The target is ATP synthase subunit delta from the Parcubacteria group, possibly a single domain of it: MKIAATYARALFDLIENDGSKKAATYLSNLDGVLKRRGHQRLLPQIFNQYQRLELSKQRSEKQQEVTPEQERTRHLLELYRKLTQTV

The starting nanobody, numbered sequentially rather than by an antibody scheme: QVQLQESGGGLVQAGGSLRLSCAASGRTDDILAYGWFRQAPGKEREFVATVSRIIDFTVYADFVKGRFTLSRDNAKNMVYLQMNSLKPEDTAVYYCGASESFLGSRRPEKYDYWGQGTQVTVSS

Predicted starting complex, target first:
């Protein structure tokens, strides 16, 4: 179980769905969430997990979707909501 | 269209220091990350460091081991690489890259713009 992977998946899904135009906003919102939760030290792990997701998508057709039961924290849905907030 | 121009390279003795600069001009608001890469003769371009333009986050290659420091000044559209404790193995052309991709990357193909490079030569 890795909190960093959860953050990376959420960010990756949002950018895949909405495109790069909102990437700066999502990154800023993530930074805010990480600061509020004291998780800034996870940024290197989030970066590594995000790059793995990009590589996996590029190389391969596809993985199975991640179901809600695979979420590690009860706050994942809240994380998606916070990352999509307009500042 | 973004243009990048490196400067600050040169010849230095082992153990010495150099500060590389990268000036970005053009439509710099679209840039999300900057990176420094290097290329020795006959080798592929190797990741050195990357920094987000959006948040305070920097990643260094393992070989850097605290010897290099990447910084940026968004108001001036400048990126800097302070290189200390230089070794002959650091001899290469150093390239500044800029990415419209999200967070920067260790992978050179994720960078959309490149400078012409600046030569760093470290002698024994």
């Amino acid at each position: 179980m890795k909190i960093a992977a959860t953050y990376a998946r959420a960010l990756f899904d949002l950018i895949e769905n909405d495109g790069s135009k909102k990437a700066a906003t999502y990154l800023s919102n993530l930074d805010g969430v990480l600061k509020r939760r004291g998780h800034q030290r996870l940024l290197p792990q989030i970066f590594n997990q995000y790059q793995r997701l990009e590589l996996s998508k590029q190389r391969s057709e596809k993985q199975q979707e991640v179901t809600p039961e695979q979420e590690r924290t009860r706050h994942l849905l809240e994380l998606y909501r916070k990352l999509t907030q307009t500042v | 269209q973004v243009q990048l121009q490196e400067s600050g390279g040169g010849l230095v003795q082992a153990g010495g220091s150099l500060r590389l600069s990268c000036a970005a001009s053009g439509r710099t608001d679209d840039i999300l990350a900057y990176g420094w890469f290097r290329q020795a003769p006959g080798k592929e371009r190797e990741f050195v460091a990357t920094v987000s333009r959006i948040i305070d986050f920097t990643v260094y290659a393992d070989f850097v081991k605290g010897r290099f420091t990447l910084s940026r000044d968004n108001a001036k559209n400048m990126v800097y690489l302070q290189m200390n404790s230089l070794k002959p193995e650091d001899t290469a052309v150093y390239y500044c890259g800029a990415s419209e991709s999200f967070l920067g990357s260790r992978r050179p193909e994720k960078y959309d713009y490149w400078g012409q490079g600046t030569q760093v030569t470290v002698s024994s």

Every structure and outcome here was computed, with no measurement of binding behind it.

## Round 1: positions 54, 103 and 105

The binder received leucine in place of Ile54, glutamate in place of Leu103 and aspartate in place of Ser105. On the target, Ile54 had rested against Ala24 and Leu27, Leu103 had touched Leu27 and Phe47, and Ser105 had hydrogen-bonded to Gln51.

The calculation strongly disfavored the combination and found no reliable pose. Burying a charge among hydrophobic residues was a plausible cost, though no edit could be singled out.

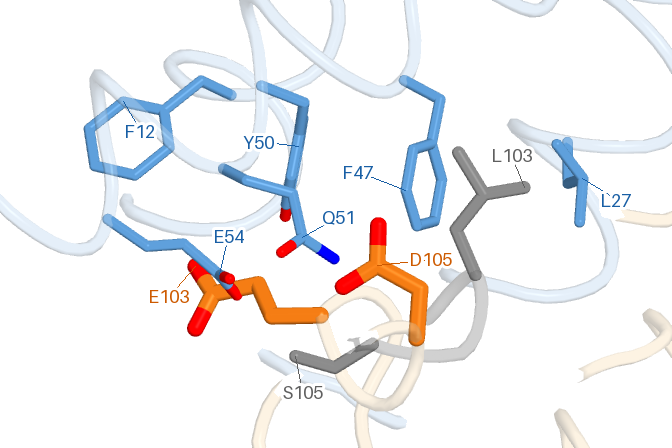
Glutamate at 103 and aspartate at 105, overlaid on the earlier pose near target Leu27, Phe47 and Gln51, with old side chains gray, new ones orange and target residues blue. Here and below, any dashes link polar atoms that lie close in one sampled model; only those that persist from model to model count as bonds in the text.

## Round 2: position 105

Next came tyrosine in place of Ser105, the CDR3 hydrogen-bond partner of target Gln51.

The calculation showed no real preference, so the starting design remained the current lead. The ring lay against target Phe47 and Gln51, and binder Arg107 gained a salt bridge to target Glu54. However, the binder's Val59 left Phe47, its Leu103 left Leu27, and its Gly104 lost a backbone hydrogen bond to Gln51. Gains and losses apparently canceled.

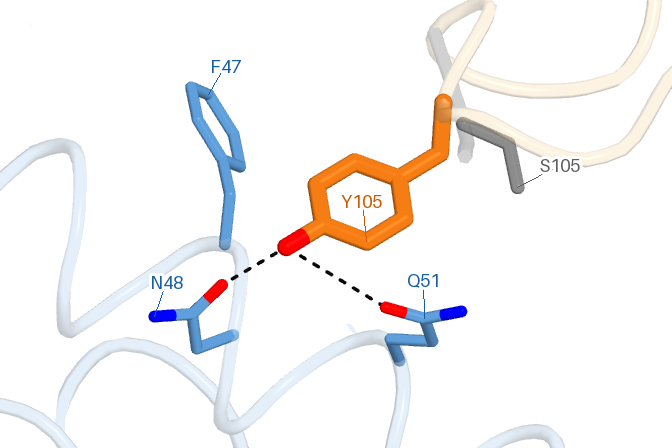
Tyrosine in place of Ser105, with target Phe47, Asn48 and Gln51.

## Round 3: position 102

This round put histidine in place of Phe102, whose ring had leaned on target Leu11 and Tyr50.

It was heavily disfavored, and no dependable complex emerged. Histidine is aromatic but much more polar, which probably suited this greasy patch poorly.

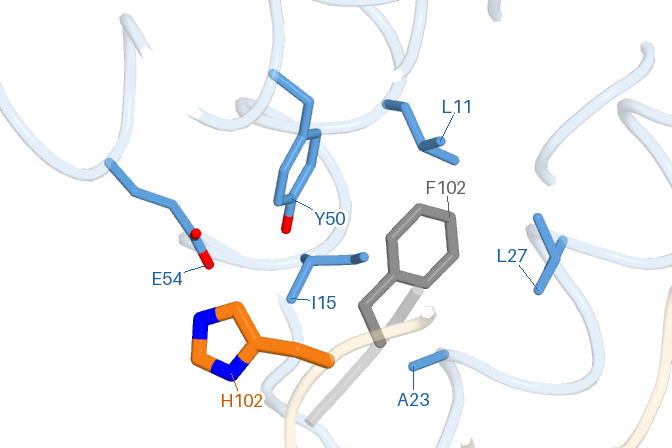
Histidine in place of Phe102, overlaid on the earlier pose near target Leu11, Tyr50 and Glu54.

## Round 4: position 57

In CDR2, Phe57 sat against the target's Leu43, Pro44 and Phe47. The edit was lysine in place of Phe57.

The calculation came down firmly against it and could not place the binder with confidence. A flexible, charged chain was presumably a poor substitute for a flat ring on this nonpolar surface.

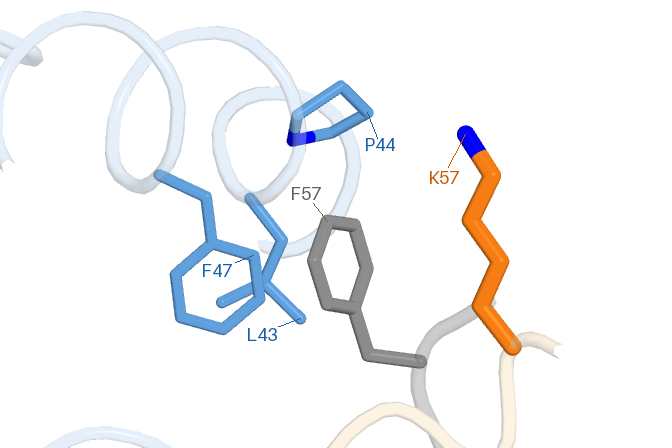
Lysine in place of Phe57, with target Leu43, Pro44 and Phe47.

## Round 5: position 54

Tyrosine went in place of Ile54, the neighbor of target Ala24 and Leu27.

This variant was disfavored by a wide margin, with no trustworthy pose. The long ring may not have fitted where a compact side chain had nestled against the helix.

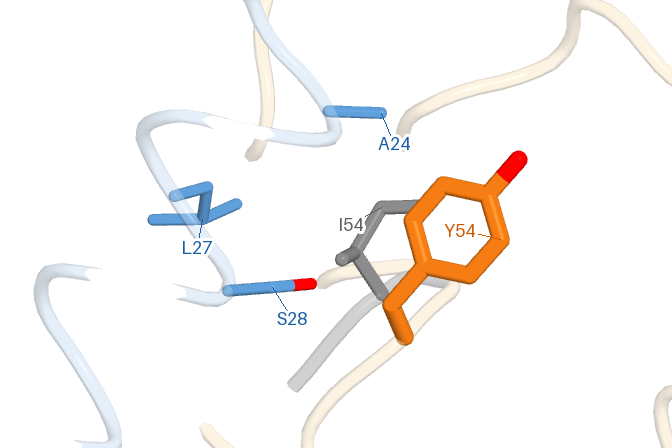
Tyrosine in place of Ile54, overlaid on the earlier pose near target Ala24, Leu27 and Ser28.

## Round 6: position 106

The binder's Arg106 lay along target Phe47 and hydrogen-bonded to Asn48. This round tried tyrosine in place of Arg106.

The calculation favored the edit, and the variant became the current lead. Tyr106 preserved those interactions and also packed against target Gln51, while binder Arg107 formed a salt bridge with target Glu54. A rigid ring with a hydroxyl likely suited this partly aromatic, partly polar surface better than a flexible arginine.

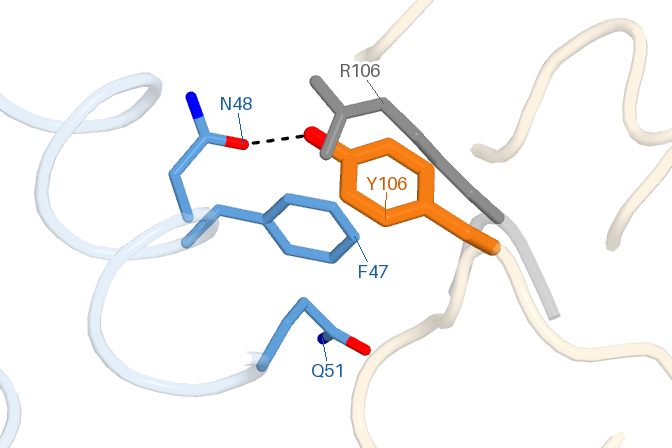
Tyrosine in place of Arg106, with target Phe47, Asn48 and Gln51.

## Round 7: position 57

Lysine in place of Phe57 returned, now alongside Tyr106. The phenylalanine had still covered target Leu43, Pro44 and Phe47.

Once more the edit was strongly disfavored, and the pose was uncertain. The gain in CDR3 evidently could not offset a charge on this hydrophobic patch.

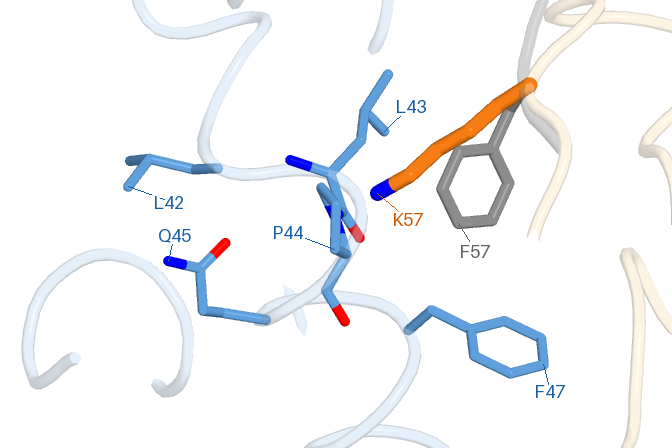
Lysine in place of Phe57, overlaid on the earlier pose near target Leu43, Pro44 and Phe47.

## Round 8: positions 102, 103 and 104

CDR3 took methionine in place of Phe102, isoleucine in place of Leu103 and methionine in place of Gly104. In the current lead, Phe102 touched target Tyr50 and Glu54, Leu103 touched Leu27, and the Gly104 backbone hydrogen-bonded to Gln51.

The set was strongly favored by the calculation, and all three edits joined Tyr106 in the current lead. Met102 rested on Glu54, Ile103 spanned Leu27 and Tyr50, and Met104 reached Phe47 while keeping the backbone hydrogen bond. Elsewhere, binder Leu32 gained target Ala23 and binder Ile54 gained Ser28, though binder Thr50 left Phe47. The loop may have filled the hydrophobic surface more completely, but no edit could claim the credit alone.

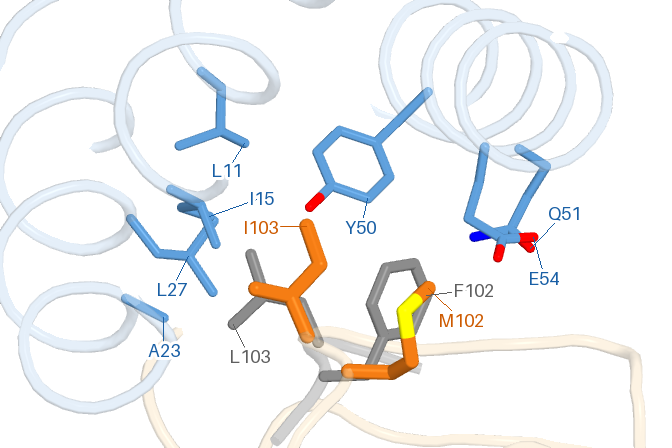
Methionine at 102 and isoleucine at 103, with target Leu27, Tyr50 and Glu54.

## Round 9: position 32

In CDR1, tryptophan went in place of Leu32, which had contacted target Ala23 and Ala24.

The calculation sharply disfavored it. Trp32 kept Ala23 but traded Ala24 for Ser20, and binder Arg107 picked up target Leu55. The indole was perhaps too bulky to sit where leucine had.

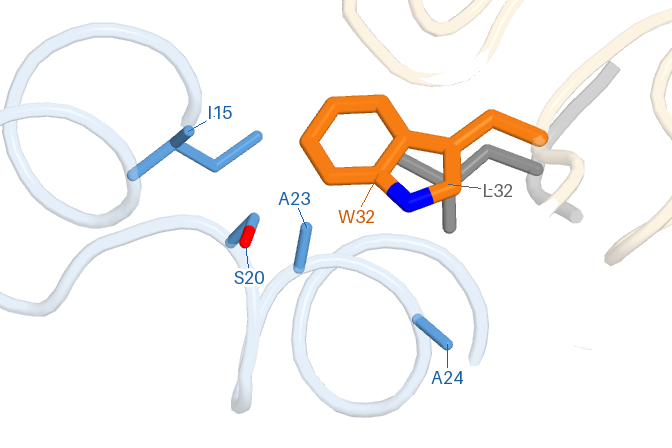
Tryptophan in place of Leu32, with target Ser20, Ala23 and Ala24.

## Round 10: position 55

Here the edit was leucine in place of Ile55, a CDR2 residue that met target Leu27, Asp31 and Leu43.

It was disfavored, and by a lot. Leu55 retained Leu27 and Asp31 but lost Leu43, while binder Tyr106 slipped off target Gln51. Because the two side chains are isomers, the branching pattern probably mattered, although the contacts hardly explained so large an effect.

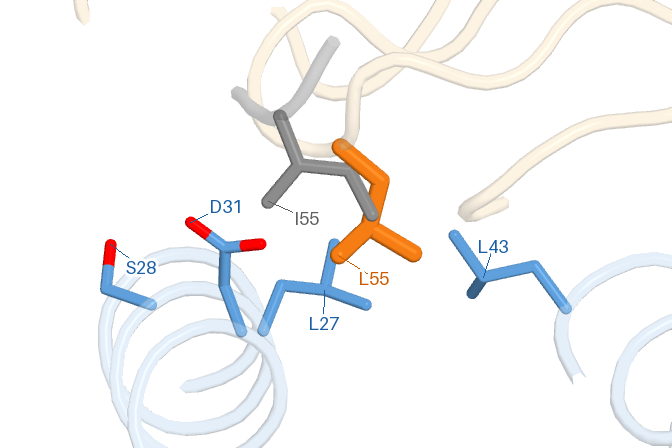
Leucine in place of Ile55, with target Leu27, Asp31 and Leu43.

## Round 11: positions 32, 54 and 106

This variant carried glutamine in place of Leu32, leucine in place of Ile54 and leucine in place of Tyr106. On the target, Leu32 had touched Ala23 and Ala24, and Ile54 had touched Ala24, Leu27 and Ser28. Tyr106 had engaged Phe47, Asn48 and Gln51.

The calculation heavily disfavored the result. The binder adopted another pose, with Leu54 on target Thr6, Leu106 on target Asp18, and Gln32 making no consistent contact. Altering anchors in all three loops together may have undone the original fit.

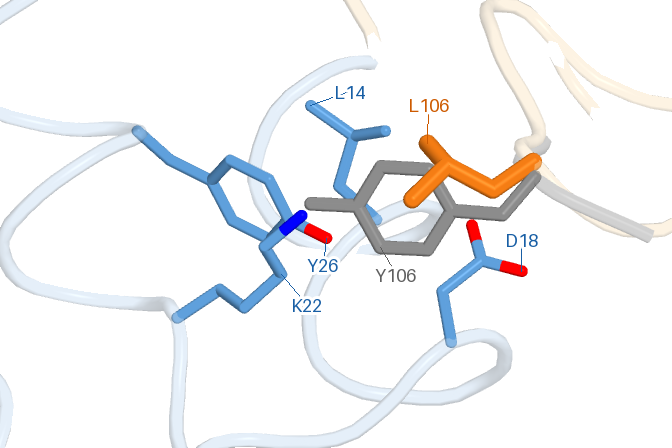
Leucine in place of Tyr106, with the old binder overlaid on the new pose near target Leu14, Asp18, Lys22 and Tyr26.

## Round 12: positions 57, 107 and 110

The edits were valine in place of Phe57, methionine in place of Arg107 and arginine in place of Lys110. Phe57 had covered target Leu43, Pro44 and Phe47. Both basic residues had formed salt bridges with Glu54, and Arg107 had also hydrogen-bonded to Gln58.

Together they were strongly disfavored. Val57 lost Pro44, Met107 merely packed against Leu55 and Gln58, and Arg110 preserved its salt bridge. Binder Ile55 and Ile103 gained hydrophobic contacts, but Ile54 left target Ser28 and Tyr106 left Phe47. Losing the ring at 57, the polar bonds at 107, or both could have been responsible.

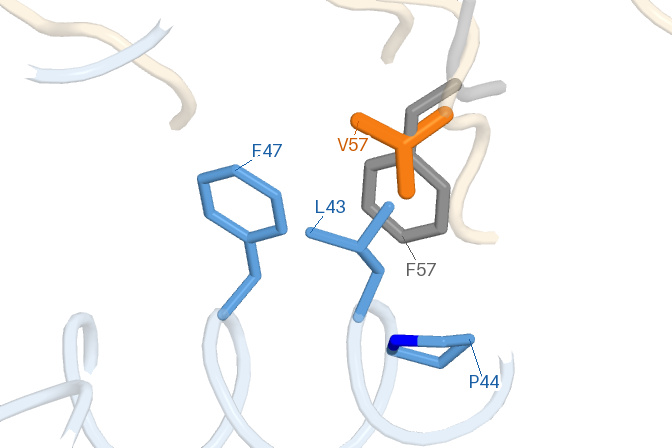
Valine in place of Phe57, with target Leu43, Pro44 and Phe47.

## Round 13: positions 32, 52 and 103

The binder received arginine in place of Leu32, leucine in place of Ser52 and threonine in place of Ile103. Leu32 had lain on target Ala23 and Ala24, Ser52 had just grazed Leu27, and Ile103 had spanned Leu27 and Tyr50.

By a large margin, the calculation disfavored this set, and it yielded no convincing pose. Added polarity at 32 and 103 was a possible cause, as was crowding at 52.

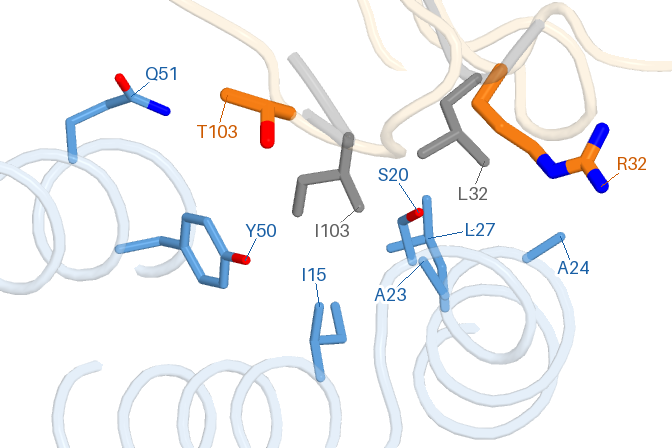
Arginine at 32 and threonine at 103, overlaid on the earlier pose near target Ala23, Ala24, Leu27 and Tyr50.

## Round 14: position 32

This round used valine in place of Leu32, again opposite target Ala23 and Ala24.

The edit was disfavored, though less severely than tryptophan. Val32 only brushed Ala24, while binder Met102 gained target Tyr50. Valine seemed too short, which suggested that the site preferred a side chain of intermediate size.

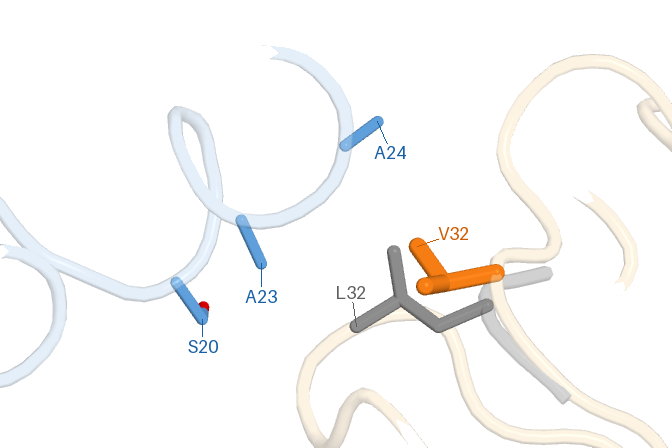
Valine in place of Leu32, with target Ser20, Ala23 and Ala24.

## Round 15: positions 54, 105 and 106

Tyrosine in place of Ile54 was combined with phenylalanine in place of Ser105 and isoleucine in place of Tyr106. Ile54 had contacted target Ala24, Leu27 and Ser28, and Ser105 had skimmed Phe47 and Gln51. Tyr106 had packed on that same pair and hydrogen-bonded to Asn48.

The calculation strongly disfavored the variant and settled on no reliable arrangement. Tyrosine at 54 had done the same alone in the starting design, so it may have sufficed here. Isoleucine at 106 also lacked a hydroxyl for Asn48.

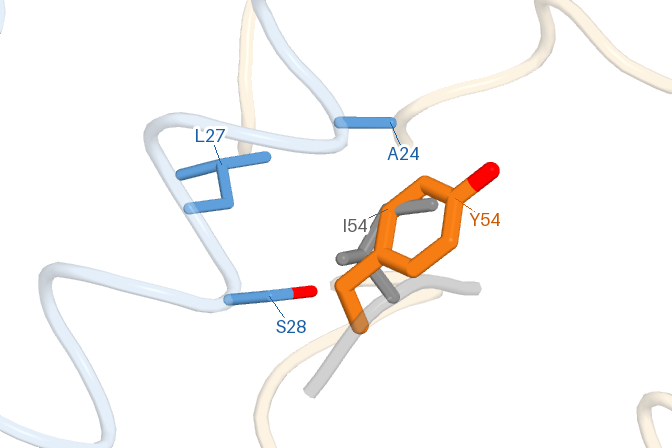
Tyrosine in place of Ile54, with target Ala24, Leu27 and Ser28.

## Round 16: position 57

Tyrosine in place of Phe57 added a hydroxyl to the ring that lay on target Leu43, Pro44 and Phe47.

This was disfavored by the calculation. Tyr57 touched the same residues, so the contacts offered no explanation. Partly burying an unpaired hydroxyl may have carried a cost.

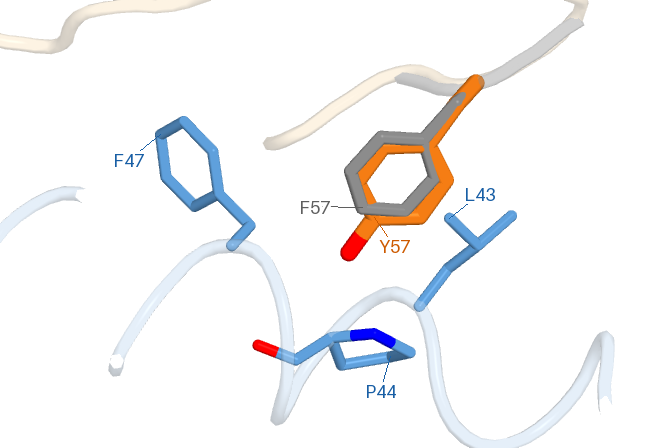
Tyrosine in place of Phe57, with target Leu43, Pro44 and Phe47.

## The design and its target

The best design overall came from round 8 and carried Met102, Ile103, Met104 and Tyr106. The calculation favored it strongly over the start, with moderate confidence in the predicted interface.

Its sequence was: QVQLQESGGGLVQAGGSLRLSCAASGRTDDILAYGWFRQAPGKEREFVATVSRIIDFTVYADFVKGRFTLSRDNAKNMVYLQMNSLKPEDTAVYYCGASESMIMSYRPEKYDYWGQGTQVTVSS

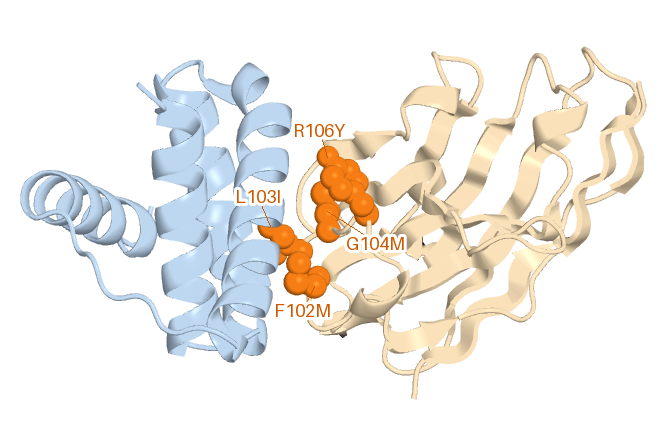
The final complex, with the target pale blue, the binder pale orange and the side chains that differ from the start as orange spheres.

The predictions favored close-fitting hydrophobic side chains over the target's helical face around Leu27, Leu43 and Phe47. In CDR1 and CDR2, that meant leucine at 32 against Ala23 and Ala24, isoleucines at 54 and 55 around Leu27, and phenylalanine at 57 over Leu43, Pro44 and Phe47, supported by Val59.

In CDR3, they favored Met102, Ile103 and Met104 as a group, with tyrosine at 106 to pack on target Phe47 and hydrogen-bond to Asn48. The binder's Arg107 and Lys110 paired with target Glu54, although neither was tested alone.

The predictions argued against charge or added polarity on the hydrophobic patches, large rings at 32 or 54, and a shorter side chain at 32. Even leucine at 55 and tyrosine at 57 were disfavored, so precise shape appeared to matter along with chemical class.